Student: The surface this nanobody covers is made of helices and loops on an Enterococcus initiator Rep protein domain-containing protein.

The target sequence is: MTHSQSKQFGTNQILLKQEGKELLNELNLRISDSTGIHKKSYEKIYLEVRLMTDTIENSNQKKGRISYHIFIVDQWDFSDELGIRLLNFKEQYLNLKK

The starting binder is: QVQLVESGGALVQPGGSLRLSCAASGFTSRVYVMRWYRQAPGKEREWVAGILNVGDVTKYEDSVKGRFTISRDDARNTVYLQMNSLKPEDTAVYYCAKIVVIPGGTTRYYWGQGTQVTVSS

Predicted structure:
């Protein structure tokens, strides 16, 4: 069969990389606008999103523990759409590594 | 094309129960939030309950806690709102909404048309 799946696979990685960068930008805004424990929570999420974003193209590297979904599930205001985007980003990242 | 259809609204006496359904068609999503809202005549739409499919996390407005229960059935692509111990103050049009993330990261809201709940003696 053709290489159509490899091209389709690369397109999914490109879209996910773009979402990762957009999430990092949004998290930076949240970090600059927040203080205390909220700022620290955003900073932790930022590091995990950056790790995933930086490793999307590297098939040999599944790195680190991604745990921010626990915080989002337990603590996030569901009216805040950033939480849903963060959960979706993790799910899409894990599906690429399968 | 995504469509949401609410059903199960009716006239009931105070203290009664109803189960609302919100059936979805036309999409699949790994991560979503389903919410119920309600709007009484002359009032703003208010959030009632929500469910996040990841972890089956449910949250409720204080005035309905202990009386209302949100649940989901992915096999039927349906979310339910079980409403017990109904009060006249629960009279409203009830709407469901589904919030998903589409490719590229944008969140999208899909709304149903609503179902009328009337609690009156």
């Amino acid at each position: 069969m053709t290489h159509s799946q490899s091209k389709q696979f690369g397109t999914n990685q490109i879209l996910l990389k773009q979402e990762g960068k957009e999430l990092l930008n949004e998290l930076n805004l949240r970090i600059s606008d927040s203080t205390g424990i909220h700022k620290k929570s955003y900073e932790k999420i930022y590091l995990e999103v950056r790790l995933m974003t930086d490793t999307i193209e590297n098939s040999n590297q599944k790195k680190g523990r991604i745990s921010y979904h626990i915080f989002i599930v337990d603590q996030w205001d569901f009216s805040d759409e950033l939480g849903i985007r963060l959960l979706n980003f993790k799910e899409q990242y894990l599906n690429l590594k399968k | 094309q995504v469509q949401l259809v609410e059903s199960g609204g009716a006239l009931v006496q105070p203290g009664g129960s109803l189960r609302l359904s919100c059936a979805a068609s036309g999409f699949t999503s790994r991560v979503y939030v389903m919410r119920w809202y309600r709007q009484a005549p002359g009032k703003e739409r208010e959030w009632v309950a929500g469910i996040l499919n990841v972890g089956d996390v449910t949250k409720y407005e204080d005035s309905v806690k202990g009386r209302f229960t949100i649940s989901r059935d992915d096999a039927r692509n349906t979310v339910y709102l079980q409403m017990n111990s109904l009060k006249p103050e629960d009279t409203a049009v009830y709407y469901c909404a589904k919030i998903v993330v589409i490719p590229g990261g944008t969140t999208r809201y899909y709304w149903g048309q609503g179902t009328q709940v009337t609690v009156s003696s």

What is on that surface?

Tutor: The target presents hydrophobic Val73, Phe78, Ile84 and Leu87 alongside polar Glu81, Arg85, Asn88 and Glu91. Numbering is sequential along each chain, not by an antibody scheme. All structures and binding effects here are computed predictions, not measurements.

Student: Give me a call on the binder substitution Val54Gly: keep, cut, or indifferent?

Tutor: Cut; predicted binding worsens. This CDR2 valine only grazes target Val73, yet the mutant has no reliable pose. So small a contact explains little, though glycine may loosen the loop.

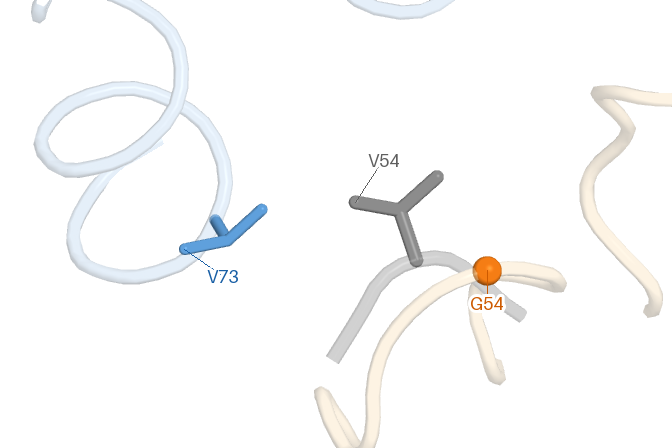
Val54Gly is shown with target Val73, with the old side chain gray, the new residue orange and the target blue. The close-ups each come from a single predicted structure, whose polar contacts are dashed; a bond that most other predictions lack is treated as absent in the text.

Student: Would Val33Asp strengthen the binder's grip?

Tutor: No, the predicted grip weakens. Val33 in CDR1 rests against target Ile84, and with aspartate the binder cannot be placed confidently. A charge is probably costly beside that hydrophobic side chain.

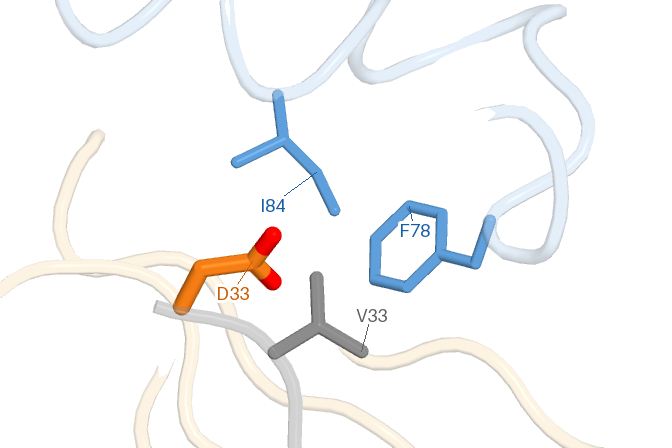
Val33Asp is shown with target Phe78 and Ile84.

Student: Is Val33Met/Leu52Thr a gain-of-affinity mutant?

Tutor: No, predicted affinity falls. Val33 meets target Ile84, while Leu52 in CDR2 covers target Phe78 and Leu87. The mutant's pose is uncertain, and either the longer methionine or the smaller, more polar threonine could be responsible.

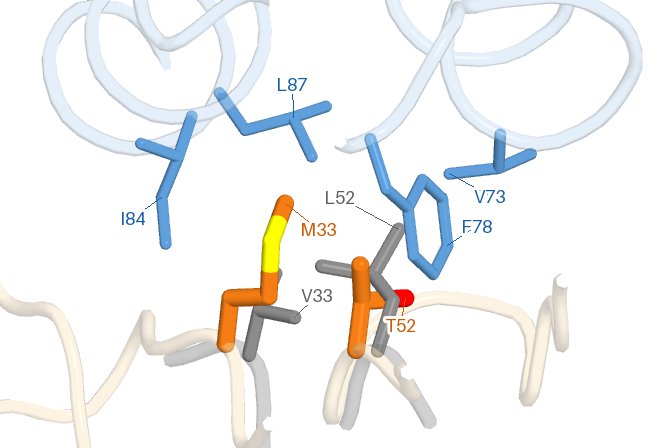
Val33Met/Leu52Thr is shown with target Val73, Phe78, Ile84 and Leu87.

Student: Does Val101Ile/Gly104Leu raise, lower, or preserve binding?

Tutor: It lowers predicted binding. In CDR3, Val101 nestles against target Ile84, Arg85 and Asn88, and Gly104 skims target Glu19 and Glu22. No dependable pose emerges afterward. Added bulk may be the trouble, at either position or both.

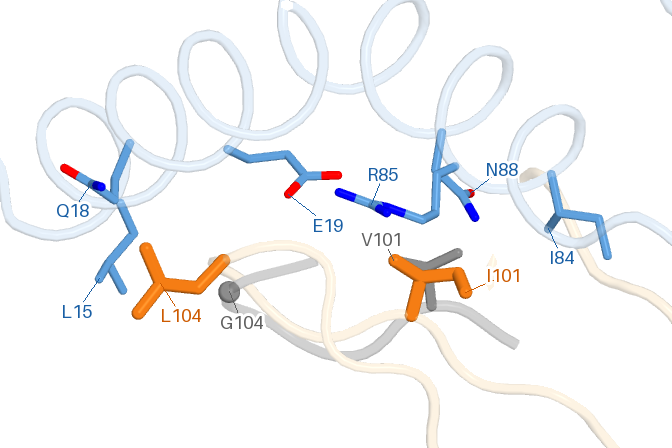
Val101Ile/Gly104Leu is shown with target Leu15, Glu19, Ile84, Arg85 and Asn88.

Student: Does Ile99Asp make the binder stickier?

Tutor: No, it is modelled as less sticky. Ile99 in CDR3 leans on target Ile84, whereas the mutant has no clear placement. Aspartate likely gives up a nonpolar contact and adds a charge that prefers water.

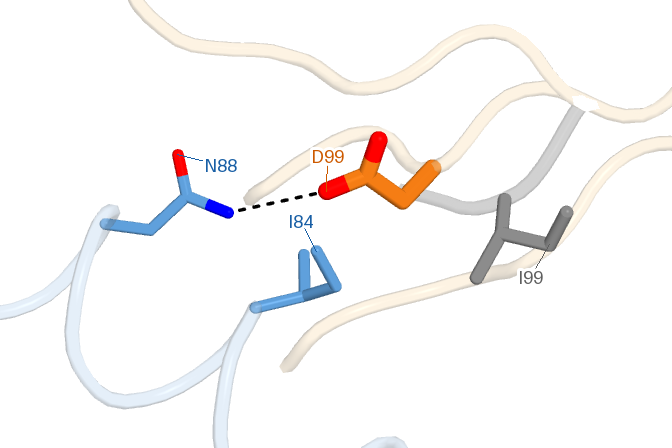
Ile99Asp is shown with target Ile84 and Asn88.

Student: What is the expected effect of Thr107Lys?

Tutor: It is expected to diminish binding. Thr107 in CDR3 hydrogen-bonds to target Glu81 and lies against both it and Arg85. Lysine might seem a partner for the glutamate, but the arginine could repel it. Without a trustworthy mutant pose, that remains a guess.

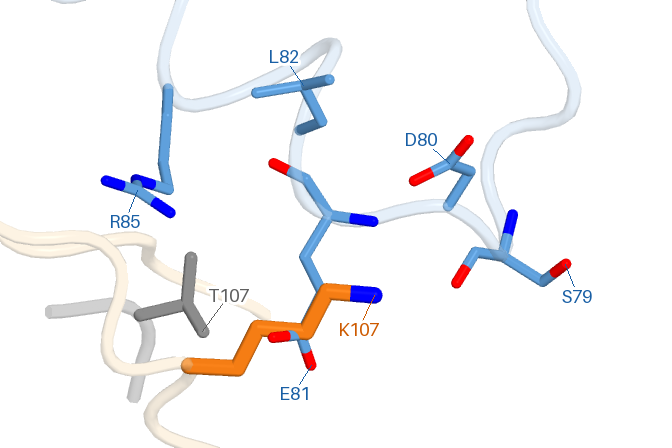
Thr107Lys is laid onto the earlier design's pose, with target Asp80, Glu81 and Arg85.

Student: Give me a call on Val33Leu: keep, cut, or indifferent?

Tutor: Keep; predicted binding improves, making this the best design so far. Valine touches target Ile84, while leucine reaches target Phe78. Binder Arg30 also gains packing and a salt bridge with target Glu91. The longer hydrophobic side chain may seat CDR1 better as a whole.

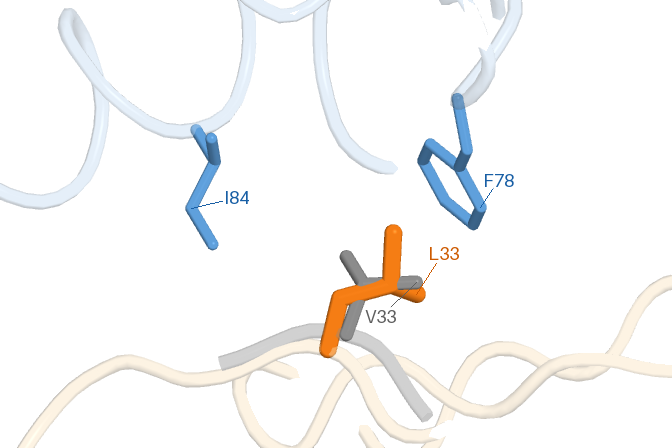
Val33Leu is shown with target Phe78 and Ile84.

Student: With Leu33 carried forward, would Thr107Ile strengthen the grip?

Tutor: No, predicted binding stays roughly where it is, so Thr107 remains. Isoleucine loses the hydrogen bond to target Glu81 but still packs there, and adds contact with target Arg85. The extra packing may offset the lost bond.

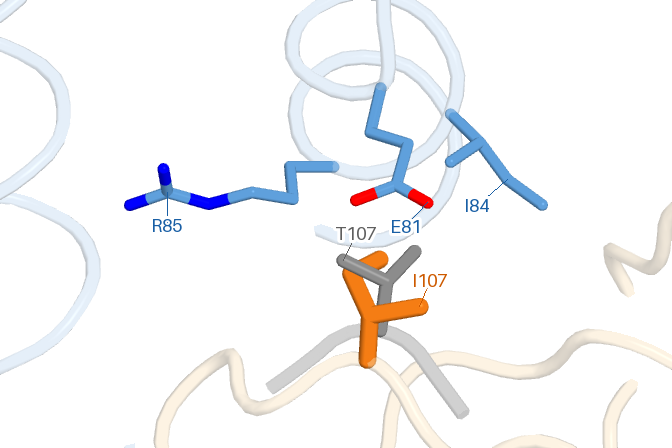
Thr107Ile is shown with target Glu81, Ile84 and Arg85.

Student: Is Gly104Tyr a gain-of-affinity substitution?

Tutor: No, it reduces computed affinity. Glycine only brushes target Leu15, Glu19 and Glu22, while tyrosine settles against Leu15. That added contact does not explain the loss; perhaps CDR3 needs a backbone shape that glycine adopts more easily.

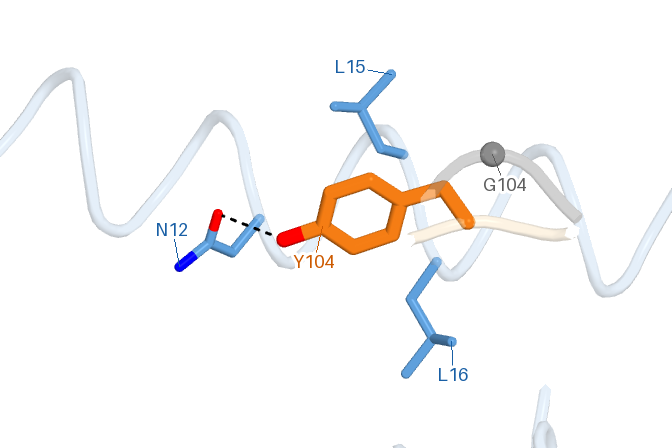
Gly104Tyr is shown with target Asn12, Leu15 and Leu16.

Student: Does Arg30Tyr raise, lower, or preserve binding?

Tutor: It lowers predicted binding. Arg30 in CDR1 forms a salt bridge with target Glu91, despite the like charge of target Lys98 nearby. Tyrosine lies against target Gln92 and Asn95 instead, apparently a poor exchange for the charge pair.

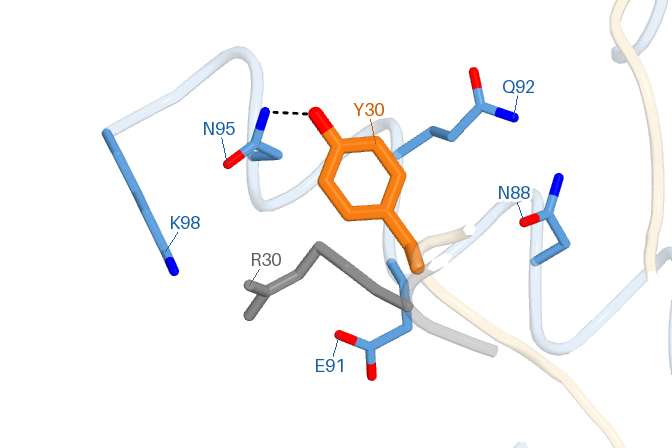
Arg30Tyr is shown with target Glu91, Gln92, Asn95 and Lys98.

Student: Does Val31Arg make the binder stickier?

Tutor: No, it is predicted to be far less sticky. Val31 in CDR1 tucks against target Leu87, Asn88 and Glu91, and the mutant finds no convincing pose. Arginine is probably too large for that spot, even with a glutamate close by.

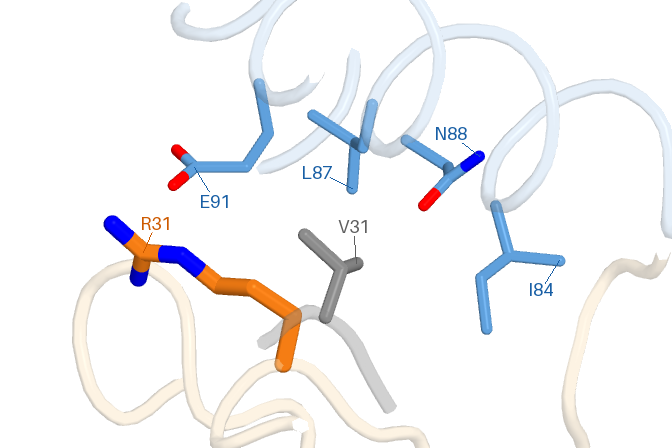
Val31Arg is laid onto the earlier design's pose, with target Ile84, Leu87, Asn88 and Glu91.

Student: What is the expected effect of Leu33Gln/Val101Thr?

Tutor: It is expected to diminish binding greatly. Leu33 contacts target Phe78, and Val101 contacts target Ile84, Arg85 and Asn88. With both replaced, the pose is unresolved. Sizes change little, which points to added polarity, but the two effects cannot be separated.

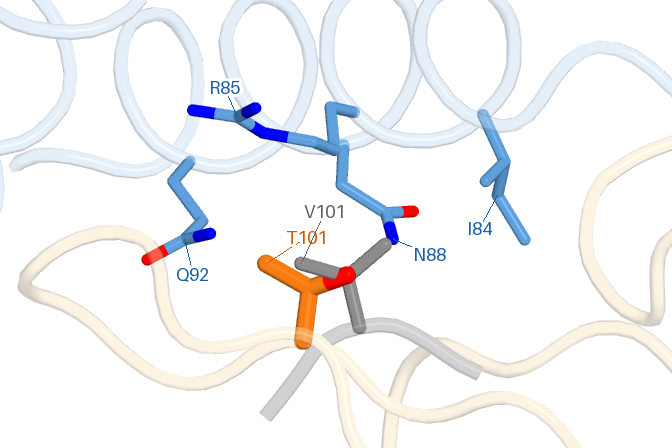
Val101Thr is shown with target Ile84, Arg85, Asn88 and Gln92.

Student: Give me a call on Lys59Leu: keep, cut, or indifferent?

Tutor: Cut; modelled binding worsens. Lys59 in CDR2 lies against target Phe78, which leucine hardly reaches. Lysine's long hydrocarbon stem seems to fit that ring better than a shorter, branched side chain.

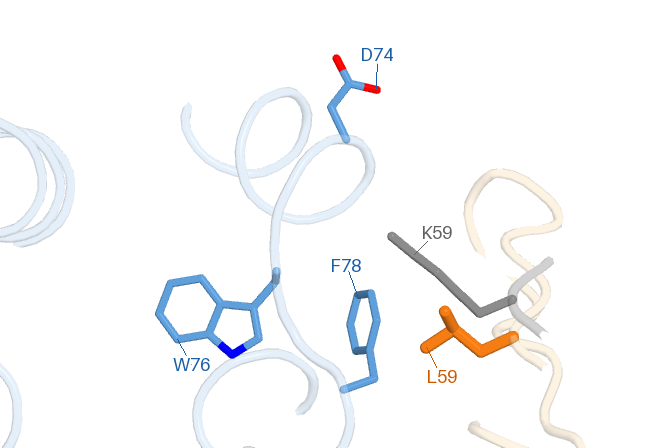
Lys59Leu is shown with target Asp74, Trp76 and Phe78.

Student: Would Val57Pro strengthen the grip?

Tutor: Yes, it strengthens predicted binding, and Pro57 joins Leu33 in the best design so far. At this CDR2 position, valine and proline both meet target Val73 and Phe78, so the contacts do not explain the gain. Proline may steady the loop in a useful shape.

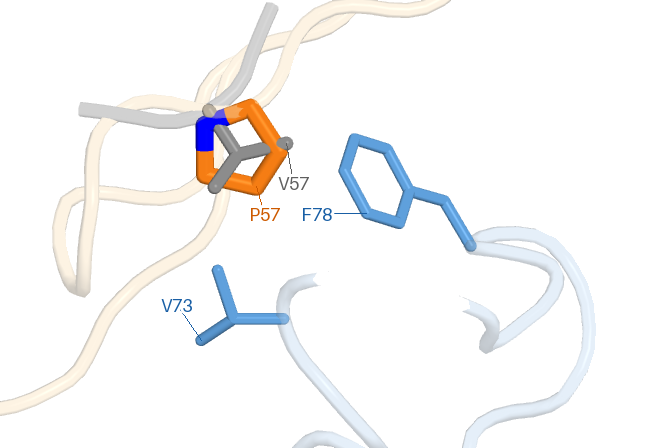
Val57Pro is shown with target Val73 and Phe78.

Student: Is Ile99Leu/Tyr109His a gain-of-affinity mutant?

Tutor: Yes, predicted affinity improves, and both CDR3 substitutions carry forward. Ile99 by now makes only glancing contact with target Ile84, whereas leucine packs against it and target Glu81. Histidine keeps tyrosine's hydrogen bond to that glutamate. Closer packing is a plausible reason, but neither substitution can be credited alone.

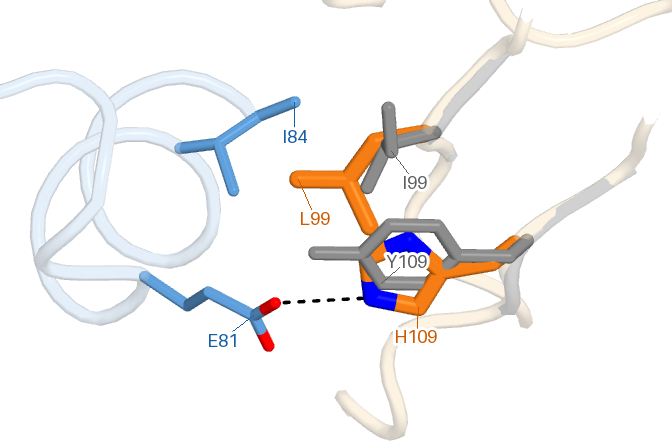
Ile99Leu/Tyr109His is shown with target Glu81 and Ile84.

Student: Does Gly50Leu/Gly104Ala raise, lower, or preserve binding?

Tutor: It lowers predicted binding sharply, so both glycines stay. Gly50 in CDR2 just reaches target Phe78, and Gly104 skims target Leu15, Glu19 and Glu22. The mutant cannot be placed reliably. Leucine may crowd the ring, or alanine may strain CDR3.

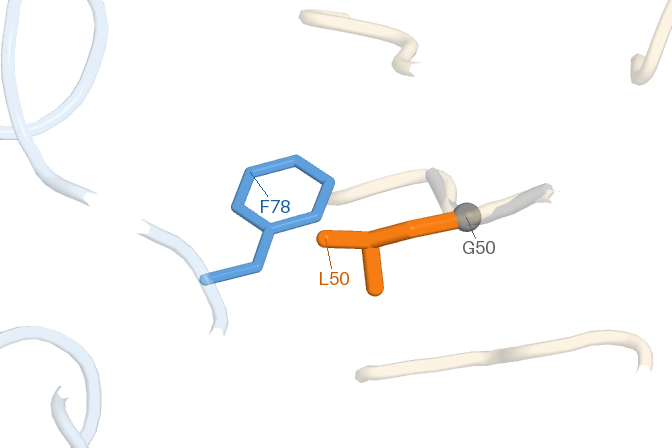
Gly50Leu is laid onto the earlier design's pose, with target Phe78.

Student: Which design is best overall?

Tutor: The one carrying Val33Leu/Val57Pro/Ile99Leu/Tyr109His. Its predicted binding is far better than the starting binder's, and its interface is modelled with confidence.

Its sequence is: QVQLVESGGALVQPGGSLRLSCAASGFTSRVYLMRWYRQAPGKEREWVAGILNVGDPTKYEDSVKGRFTISRDDARNTVYLQMNSLKPEDTAVYYCAKLVVIPGGTTRHYWGQGTQVTVSS

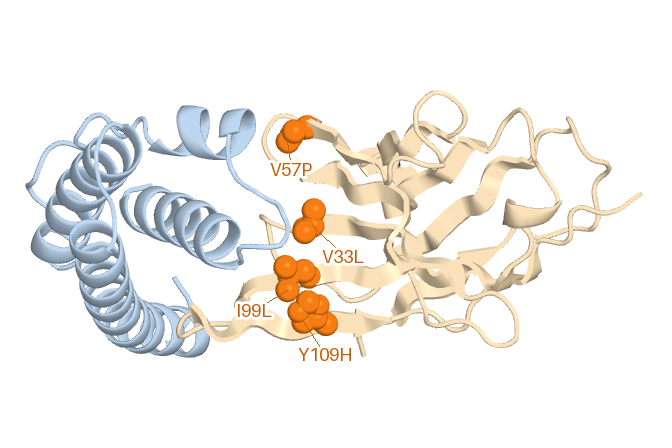
The whole final complex is shown with the target pale blue, the binder pale orange and side chains that differ from the start as orange spheres.

Student: What does this target want from a binder?

Tutor: The predictions favor closely fitted nonpolar side chains over its hydrophobic patch. Binder Leu33, Leu52, Val54 and Pro57 together cover target Val73, Phe78 and Leu87, while binder Val31, Leu99 and Val101 gather around target Ile84.

Around these, they favor binder Arg30 pairing with target Glu91, and the long binder Lys59 reaching target Phe78 and the Trp76 backbone. Binder Thr107 and His109 hydrogen-bond to target Glu81, although isoleucine serves about as well at 107.

In the binder, they disfavor aspartate at 33 or 99, long positive side chains at 31 or 107, and glycine at 54. Glycine is best retained at 104. On evidence from paired substitutions only, they also favor keeping Gly50 and avoiding polar replacements at 52 and 101.